User: The target is LSm5, a U6 snRNA-associated Sm-like protein.

Target sequence: MALPAKAANANPSLVLPSELVERCVGSPLWVLMKSERELVGTLRGFDVYVNMVLEDVTEYETTAEGRRVTGRLDQILLNGNNIAMLVPGGGPE

Starting antibody Fv: VH: EVQLLESGGGLVQPGGSLRLSCAASGFDSSDYRMMWVRQAPGKGLEWVSSITSSGSSTFYADTVKGRFTISRDNSKNTLYLQMNSLRAEDTAVYYCARTNGYNISYIAYWGQGTLVTVSS VL: QSALTQPASVSGSPGQSITISCTGTSSDIGGYDFVSWYQQHPGKAPKLMIYDVSKRPSGVSNRFSGSKSGNTASLTISGLQAEDEADYYCSSYTTNREIVFGTGTKVTVL

The predicted pose of the binder on its target:
């Protein structure tokens, strides 16, 4: 599903959620999952449900010993259902 | 059966250019991160460059940055390395290399290599 | 950026076990579980022997095993055979998202 047409924004001080994510396309995005897992990757695209295509992905897992890198993946489709937070830019490292 | 076949090596003068090709068969290259790795005569392995499966991100060793360009044409199942401003220290066998699936933690398959000699 | 350190050579007699070390830093071997080992016979392309520290791909003899402790990874070849005579390279990802190889070890079967 393509992104919806840009909504009219009568107040230029407002930042629509989709505009924040759209500005990250082509850039690193830090994804904190509802679980103890985190992903950092380059955002290549997303849909209205915030399912995302990420590239050059580093996967982290938090354990009692701290945050550890648990995977390196080339390209993934990430389901938006389990995302807790999106942070523009790089992750913990 | 996975096969990687490099071509385009040869003798070139310093400052010259070459374009290496790697023909892939037995798999769809659009599913895999690909790499070039080189080995100077009698020396060890050196990673040169990597490219994502889509071709949208590229990575280079500091020794080749600004002179070499990795690319791919997924419709032809082919990986390329454009080498410009060649130097004597670029003399090596150049290997095409592929990861296993989307996992980029190791190189699963290597080509036979193609020799590049940079000499006056 | 710096190559991983391996001994220049290791030798053993047929039937013995040998171990090849591969030493890096916390920015590579110490920080990640992404160590691989490659065997290269003269004039041939490298062949993957071990990935992810200790895993063997299909078709690689169980005489080859891998491990790591701290900043040092190890490849062990048990039951050494003449055909094991080759160069061996370790490899790891680094914090700079680059692949780095070890300096290489020539294994000689006496």
């Amino acid at each position: 599903m393509a992104l919806p047409a840009k909504a009219a924004n009568a107040n230029p001080s407002l930042v629509l959620p989709s505009e924040l994510v759209e500005r990250c396309v082509g850039s690193p995005l830090w994804v904190l999952m509802k679980s103890e897992r985190e992903l950092v990757g380059t955002l290549r695209g997303f849909d209205v449900y915030v399912n995302m295509v990420l590239e050059d992905v580093t996967e982290y897992e938090t354990t009692a010993e701290g945050r550890r890198v648990t995977g390196r993946l080339d390209q993934i489709l990430l389901n938006g259902n389990n995302i807790a937070m999106l942070v523009p830019g790089g992750g913990p490292e | 059966e996975v096969q990687l076949l490099e071509s385009g090596g040869g003798l070139v003068q310093p400052g010259g250019s070459l374009r290496l090709s790697c023909a892939a068969s037995g798999f769809d290259s659009s599913d895999y991160r690909m790499m070039w790795v080189r080995q100077a005569p009698g020396k060890g392995l050196e990673w040169v460059s990597s490219i994502t499966s889509s071709g949208s991100s590229t990575f280079y060793a500091d020794t080749v940055k600004g002179r070499f360009t990795i690319s791919r044409d997924n419709s032809k199942n082919t990986l390329y390395l454009q080498m410009n401003s060649l130097r004597a220290e670029d003399t090596a066998v150049y290997y095409c290399a592929r990861t296993n699936g989307y996992n980029i933690s190791y190189i699963a398959y290597w080509g036979q290599g193609t020799l590049v000699t940079v000499s006056s | 950026q710096s190559a991983l350190t391996q001994p220049a050579s290791v030798s053993g007699s047929p039937g013995q076990s040998i171990t090849i070390s591969c030493t890096g830093t916390s920015s590579d071997i110490g920080g990640y579980d992404f160590v691989s080992w490659y065997q290269q016979h003269p004039g041939k392309a490298p062949k993957l022997m071990i990935y992810d520290v200790s895993k063997r791909p299909s078709g690689v003899s169980n005489r080859f095993s891998g491990s790591k402790s701290g900043n040092t990874a190890s490849l062990t070849i048990s039951g050494l055979q003449a055909e094991d005579e080759a160069d061996y390279y370790c490899s790891s990802y680094t914090t700079n998202r680059e692949i780095v190889f070890g300096t290489g070890t020539k294994v000689t079967v006496l």

Where is the site?

Expert: It lies mostly on strands, taking in Thr42, Arg44, Glu55 to Thr58 and Arg67 to Ile76. Numbering is sequential along each chain; binder residues are marked heavy or light, and all others are the target's. Every structure and binding change here is computed, not measured in the lab.

User: Heavy Ser56 hydrogen-bonds to Arg44 and Glu55, while heavy Tyr102 grazes Arg72 to Gln75. Is heavy Ser56→His + heavy Tyr102→Asn harmful or helpful?

Expert: Helpful, by prediction, so both swaps stay. Heavy His56 rests against Arg44, and heavy Asn102 hydrogen-bonds to the backbone of Asp74 and Gln75. A short polar residue may suit that exposed backbone, though either swap could be responsible.

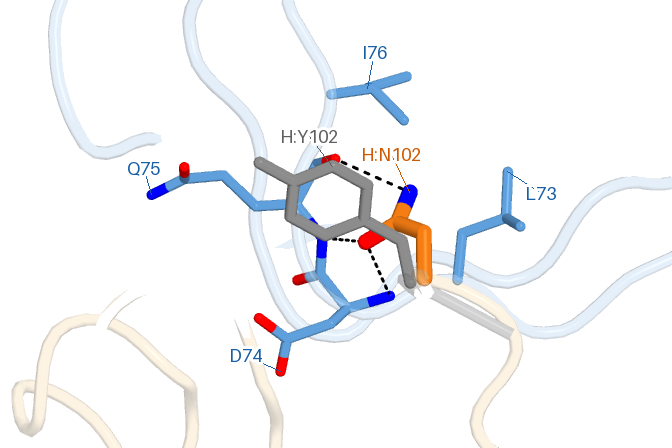
Heavy Tyr102→Asn near Asp74 and Gln75, with the old side chain gray, the new one orange and target residues blue. Dashes in these pictures mark polar contacts in a single prediction; the discussion ignores those that don't recur across predictions.

User: Heavy Ser105 brushes Arg72, and light Phe34 lies along Val69 to Arg72. Should heavy Ser105→Thr + light Phe34→Leu bind worse than the best design so far?

Expert: No, it should bind better, and both carry forward. Heavy Thr105 meets Gly71 and Arg72; light Leu34 covers Thr70 and Gly71. Light Gly31 and light Asp33 gain backbone bonds with Val69, perhaps because losing the ring lets their loop settle closer.

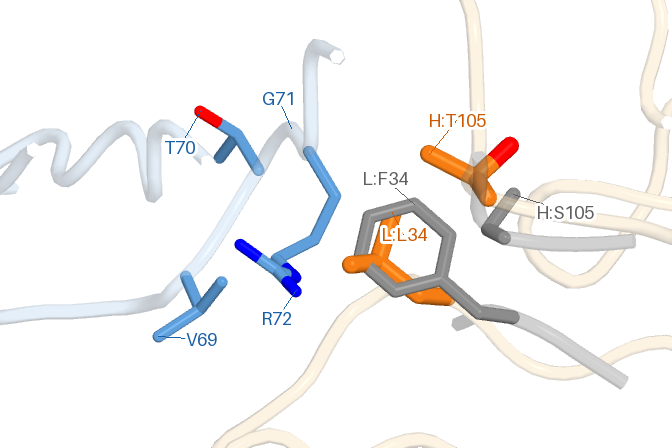
Light Phe34→Leu and heavy Ser105→Thr beside Val69 to Arg72.

User: Heavy Ser54 hydrogen-bonds to Glu55, and light Arg97 now forms a salt bridge with Asp56, near Arg72. Weaker or stronger with heavy Ser54→Gly + light Arg97→Leu?

Expert: Much weaker in the prediction, so both are dropped. Heavy Gly54 hardly reaches Glu55, and light Leu97 leans on Arg72. Removing partners for two acidic residues probably outweighs the new bonds neighbors make to Glu55.

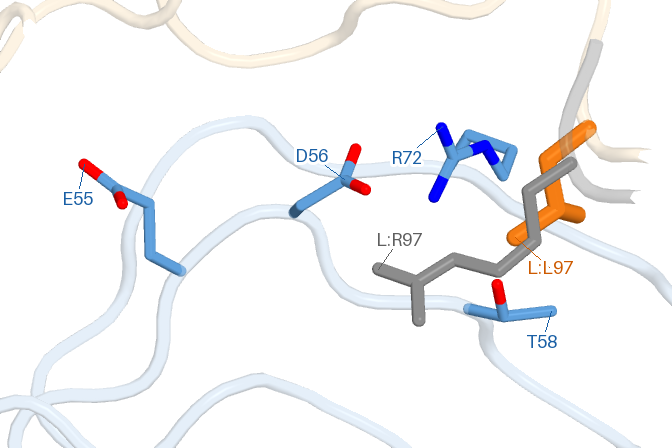
Light Arg97→Leu with Glu55, Asp56, Thr58 and Arg72.

User: Heavy Ser57 hydrogen-bonds to Arg44; light Ile99 has no steady target contact. Does heavy Ser57→Ile + light Ile99→Arg leave binding intact?

Expert: Yes, and predicted binding improves, so both are kept. Heavy Ile57 sits against Thr42 and Glu55, and heavy Thr52 gains a bond to Glu55. The added packing is a plausible cause, although light Arg99, still without steady contact, could act indirectly.

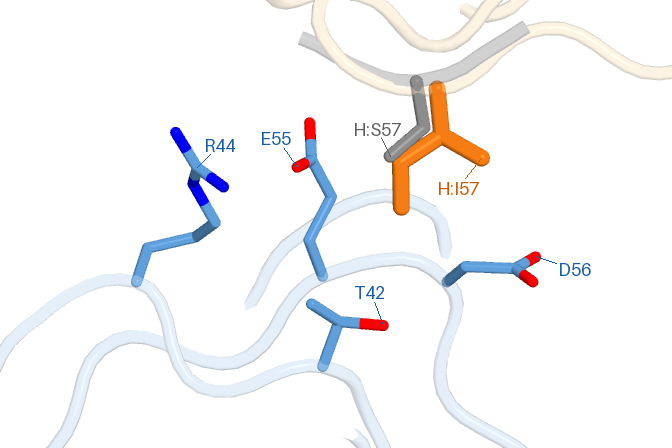
Heavy Ser57→Ile near Thr42, Arg44 and Glu55.

User: Heavy Ser53 bonds to Asp74 through both side chain and backbone, and light Leu34 spans Val69 to Gly71. Does heavy Ser53→Ile + light Leu34→Pro help or harm?

Expert: It is predicted to harm, and neither stays. Heavy Ile53 keeps the backbone bond but has no hydroxyl for Asp74, light Pro34 reaches only Val69, and heavy Thr52 loses Glu55. Any of these losses could matter.

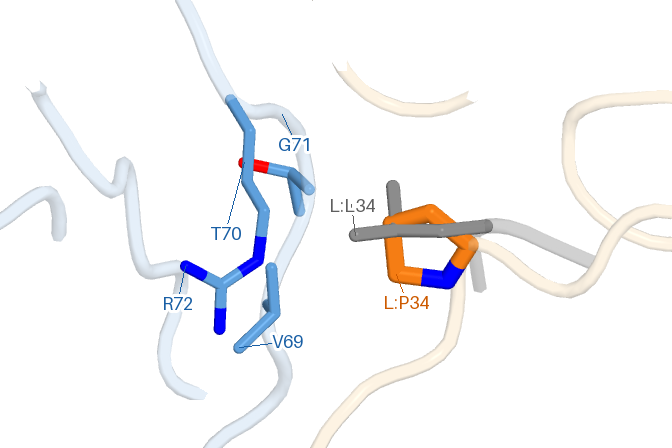
Light Leu34→Pro beside Val69 to Arg72.

User: Heavy Ile104 lies over Arg72 to Asp74 and pairs backbones with Arg72, as light Gly31 does with Val69. Would heavy Ile104→Val + light Gly31→Glu bind worse?

Expert: Yes, it should bind worse, so it is set aside. Both positions keep their contacts, while light Leu34 loses Val69 and light Arg97 gains a bond to Thr58. The contacts offer no clear explanation.

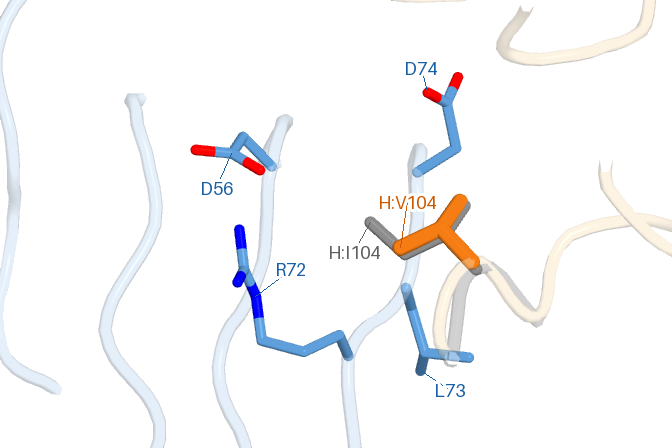
Heavy Ile104→Val near Arg72, Leu73 and Asp74.

User: Heavy Thr105 touches Gly71 and Arg72, and light Leu34 covers Val69 to Gly71. Weaker or stronger with heavy Thr105→Ser + light Leu34→Ile?

Expert: Stronger, as modelled, and both enter the best design so far. The restored heavy Ser105 hydrogen-bonds to the Arg72 backbone, while light Ile34 covers the same stretch as leucine. The new bond or isoleucine's shape may improve the fit.

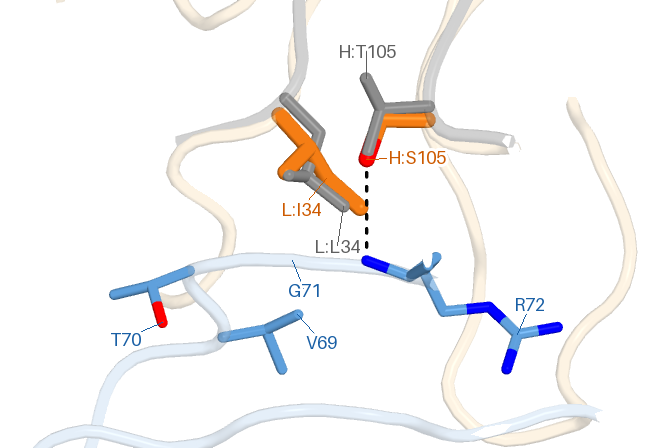
Light Leu34→Ile and heavy Thr105→Ser beside Val69 to Arg72.

User: Heavy Ser105 has that backbone bond, and light Tyr93 rests on Arg72. Does binding survive heavy Ser105→Gly + light Tyr93→Arg?

Expert: No, predicted binding falls sharply, and both are discarded. No reliable pose emerges. Losing the hydroxyl and putting a positive charge beside Arg72 are both plausible causes.

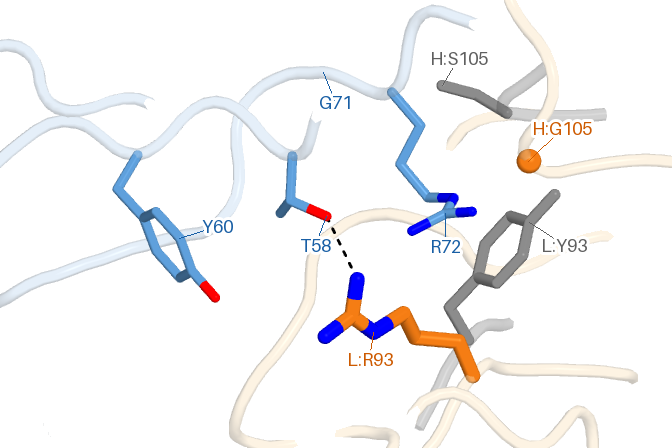
Light Tyr93→Arg and heavy Ser105→Gly with Thr58, Tyr60, Gly71 and Arg72.

User: Heavy Phe59 lies against Asp56, and heavy Ser105 bonds to Arg72. Is heavy Phe59→Tyr + heavy Ser105→His harmful or helpful?

Expert: Roughly neutral by prediction, so the best design so far stands. Heavy Tyr59 adds a bond to Asp56, and heavy His105 keeps the one to Arg72. Light Arg97 trades its salt bridge for hydrogen bonds, and light Ile34 loses Val69 and Thr70. Gains and losses may cancel.

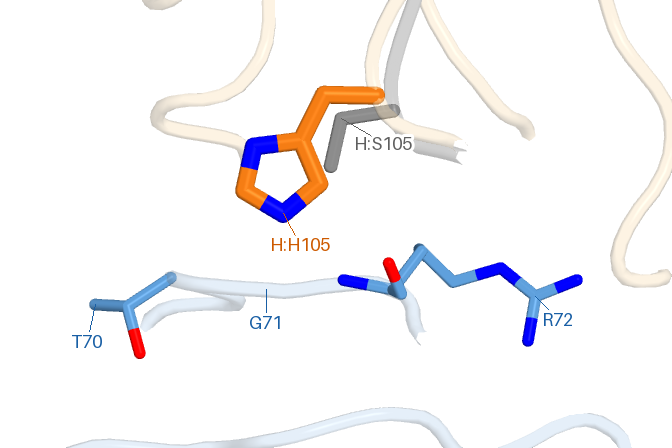
Heavy Ser105→His near Thr70, Gly71 and Arg72.

User: Heavy Ser53 bonds to Asp74, and light Tyr32 rests on Val69. Should heavy Ser53→Glu + light Tyr32→Lys bind worse?

Expert: Yes, it should bind far worse, and it is dropped. The pose is too uncertain to read, but glutamate might repel Asp74, and lysine would replace a packing ring with a positive charge near Arg68.

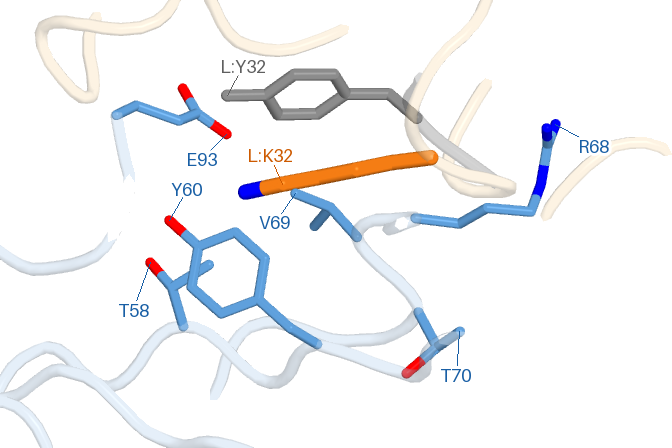
Light Tyr32→Lys near Arg68 and Val69, laid onto the earlier design's pose.

User: Heavy Arg33 forms salt bridges with Asp56 and Asp74, close to Arg72; heavy Ile57 touches Thr42 and Glu55. Weaker or stronger with heavy Arg33→Phe + heavy Ile57→His?

Expert: Far weaker by prediction, with no dependable pose, so neither is kept. Phenylalanine cannot balance the two aspartates, a likely cost, though the histidine may contribute.

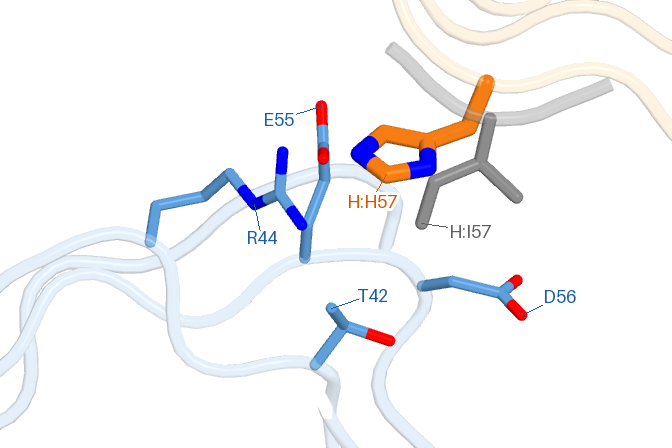
Heavy Ile57→His near Thr42, Arg44 and Glu55, laid onto the earlier design's pose.

User: Heavy Arg33 bridges those aspartates, and light Tyr93 contacts Arg72. Does heavy Arg33→Ile + light Tyr93→Ile leave binding intact?

Expert: No, computed binding is badly impaired and the pose uncertain, so both go. Each hydrophobic replacement of heavy Arg33 accompanies a large drop, suggesting its charge matters, but neither comes alone.

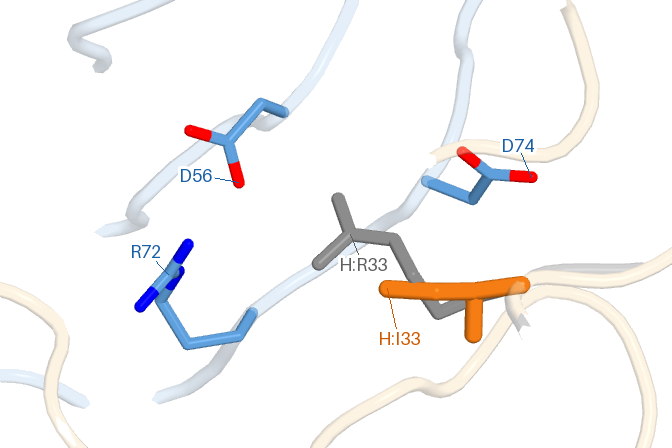
Heavy Arg33→Ile with Asp56, Arg72 and Asp74.

User: Heavy Ile104 covers Arg72 to Asp74, and heavy Ser105 bonds to the Arg72 backbone. Helpful or harmful: heavy Ile104→Leu + heavy Ser105→Leu?

Expert: Very harmful, as predicted binding goes, and both are rejected. Heavy Leu104 keeps its contacts, but heavy Leu105 touches Gly71 and Arg72 without the bond. Light Ile34 and light Tyr93 lose packing, suggesting the leucines disturb the light chain's seating.

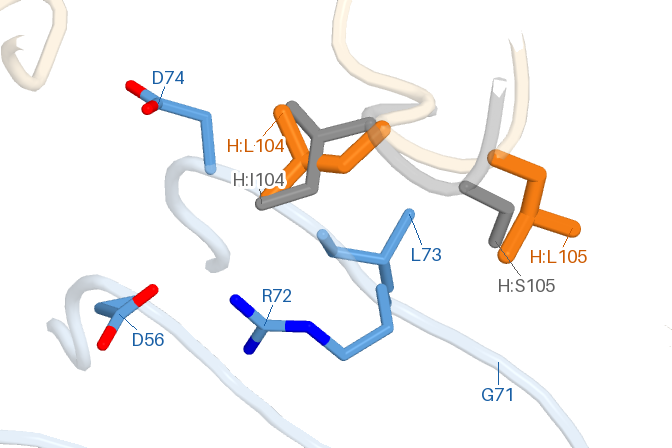
Heavy Ile104→Leu and heavy Ser105→Leu beside Gly71 to Asp74.

User: Heavy Asn102 bonds to the Asp74 and Gln75 backbone; light Arg97 pairs with Asp56 and touches Arg72. Should heavy Asn102→Pro + light Arg97→Tyr bind worse?

Expert: Yes, worse is expected, so neither carries forward. Heavy Pro102 keeps only the Asp74 bond, and light Tyr97 contacts Thr58 and Tyr60 instead. Those new contacts apparently cannot repay the lost bond and salt bridge.

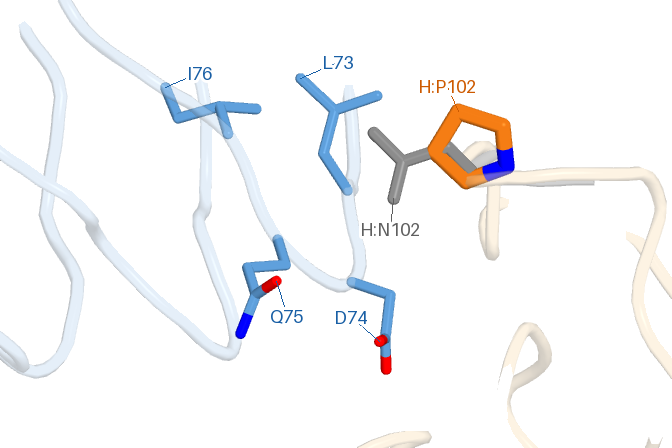
Heavy Asn102→Pro beside Leu73 to Ile76.

User: Heavy Ser105 bonds to the Arg72 backbone, and light Gly31 to that of Val69. Weaker or stronger with heavy Ser105→Lys + light Gly31→Ser?

Expert: Weaker in the prediction, and both are dropped. Light Ser31 keeps its bond, but heavy Lys105 only presses against Gly71 and Arg72, and light Ile34 loses Val69. The missing bond or the added charge beside Arg72 may be responsible.

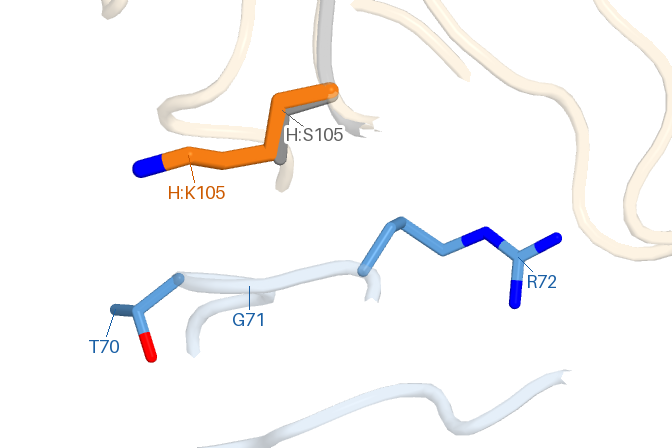
Heavy Ser105→Lys near Thr70, Gly71 and Arg72.

User: Which design is best overall, and what does this target want?

Expert: The round seven design, predicted to bind far better than the start, with a confidently modelled interface. It carries heavy Ser56→His + heavy Ser57→Ile + heavy Tyr102→Asn + light Phe34→Ile + light Ile99→Arg.

Final sequence: VH: EVQLLESGGGLVQPGGSLRLSCAASGFDSSDYRMMWVRQAPGKGLEWVSSITSSGHITFYADTVKGRFTISRDNSKNTLYLQMNSLRAEDTAVYYCARTNGNNISYIAYWGQGTLVTVSS VL: QSALTQPASVSGSPGQSITISCTGTSSDIGGYDIVSWYQQHPGKAPKLMIYDVSKRPSGVSNRFSGSKSGNTASLTISGLQAEDEADYYCSSYTTNRERVFGTGTKVTVL

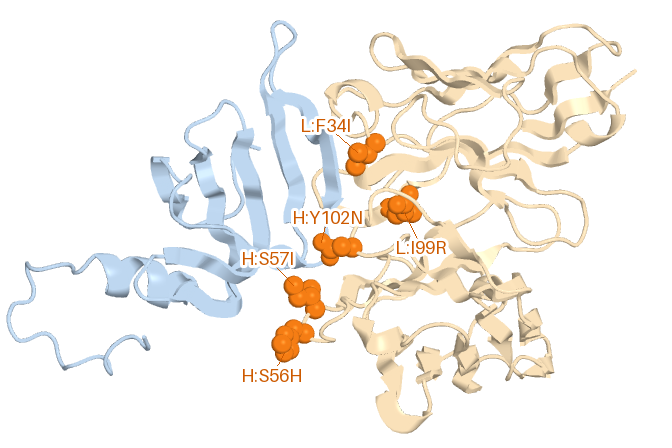
The final complex, with the target pale blue, the binder pale orange and side chains that differ from the start as orange spheres.

Because swaps come in pairs, individual preferences are inferences. The predictions favor positive partners for the acidic patch: heavy Arg33 for Asp56 and Asp74, and light Arg97 for Asp56. They also favor small hydroxyls at heavy Ser53 and heavy Ser54, facing Asp74 and Glu55.

Along Val69 to Gln75, they favor backbone hydrogen bonds from heavy Asn102, heavy Ile104, heavy Ser105, light Gly31 and light Asp33. Packing comes from isoleucines at heavy 57, heavy 104 and light 34, and rings at heavy 56, light 32 and light 93.

They disfavor stripping the acidic residues of their partners, adding like charges beside Asp74 or Arg72, and proline at light 34 or heavy 102. At heavy 105, histidine appears tolerated, while glycine, leucine and lysine all accompany weaker predicted binding.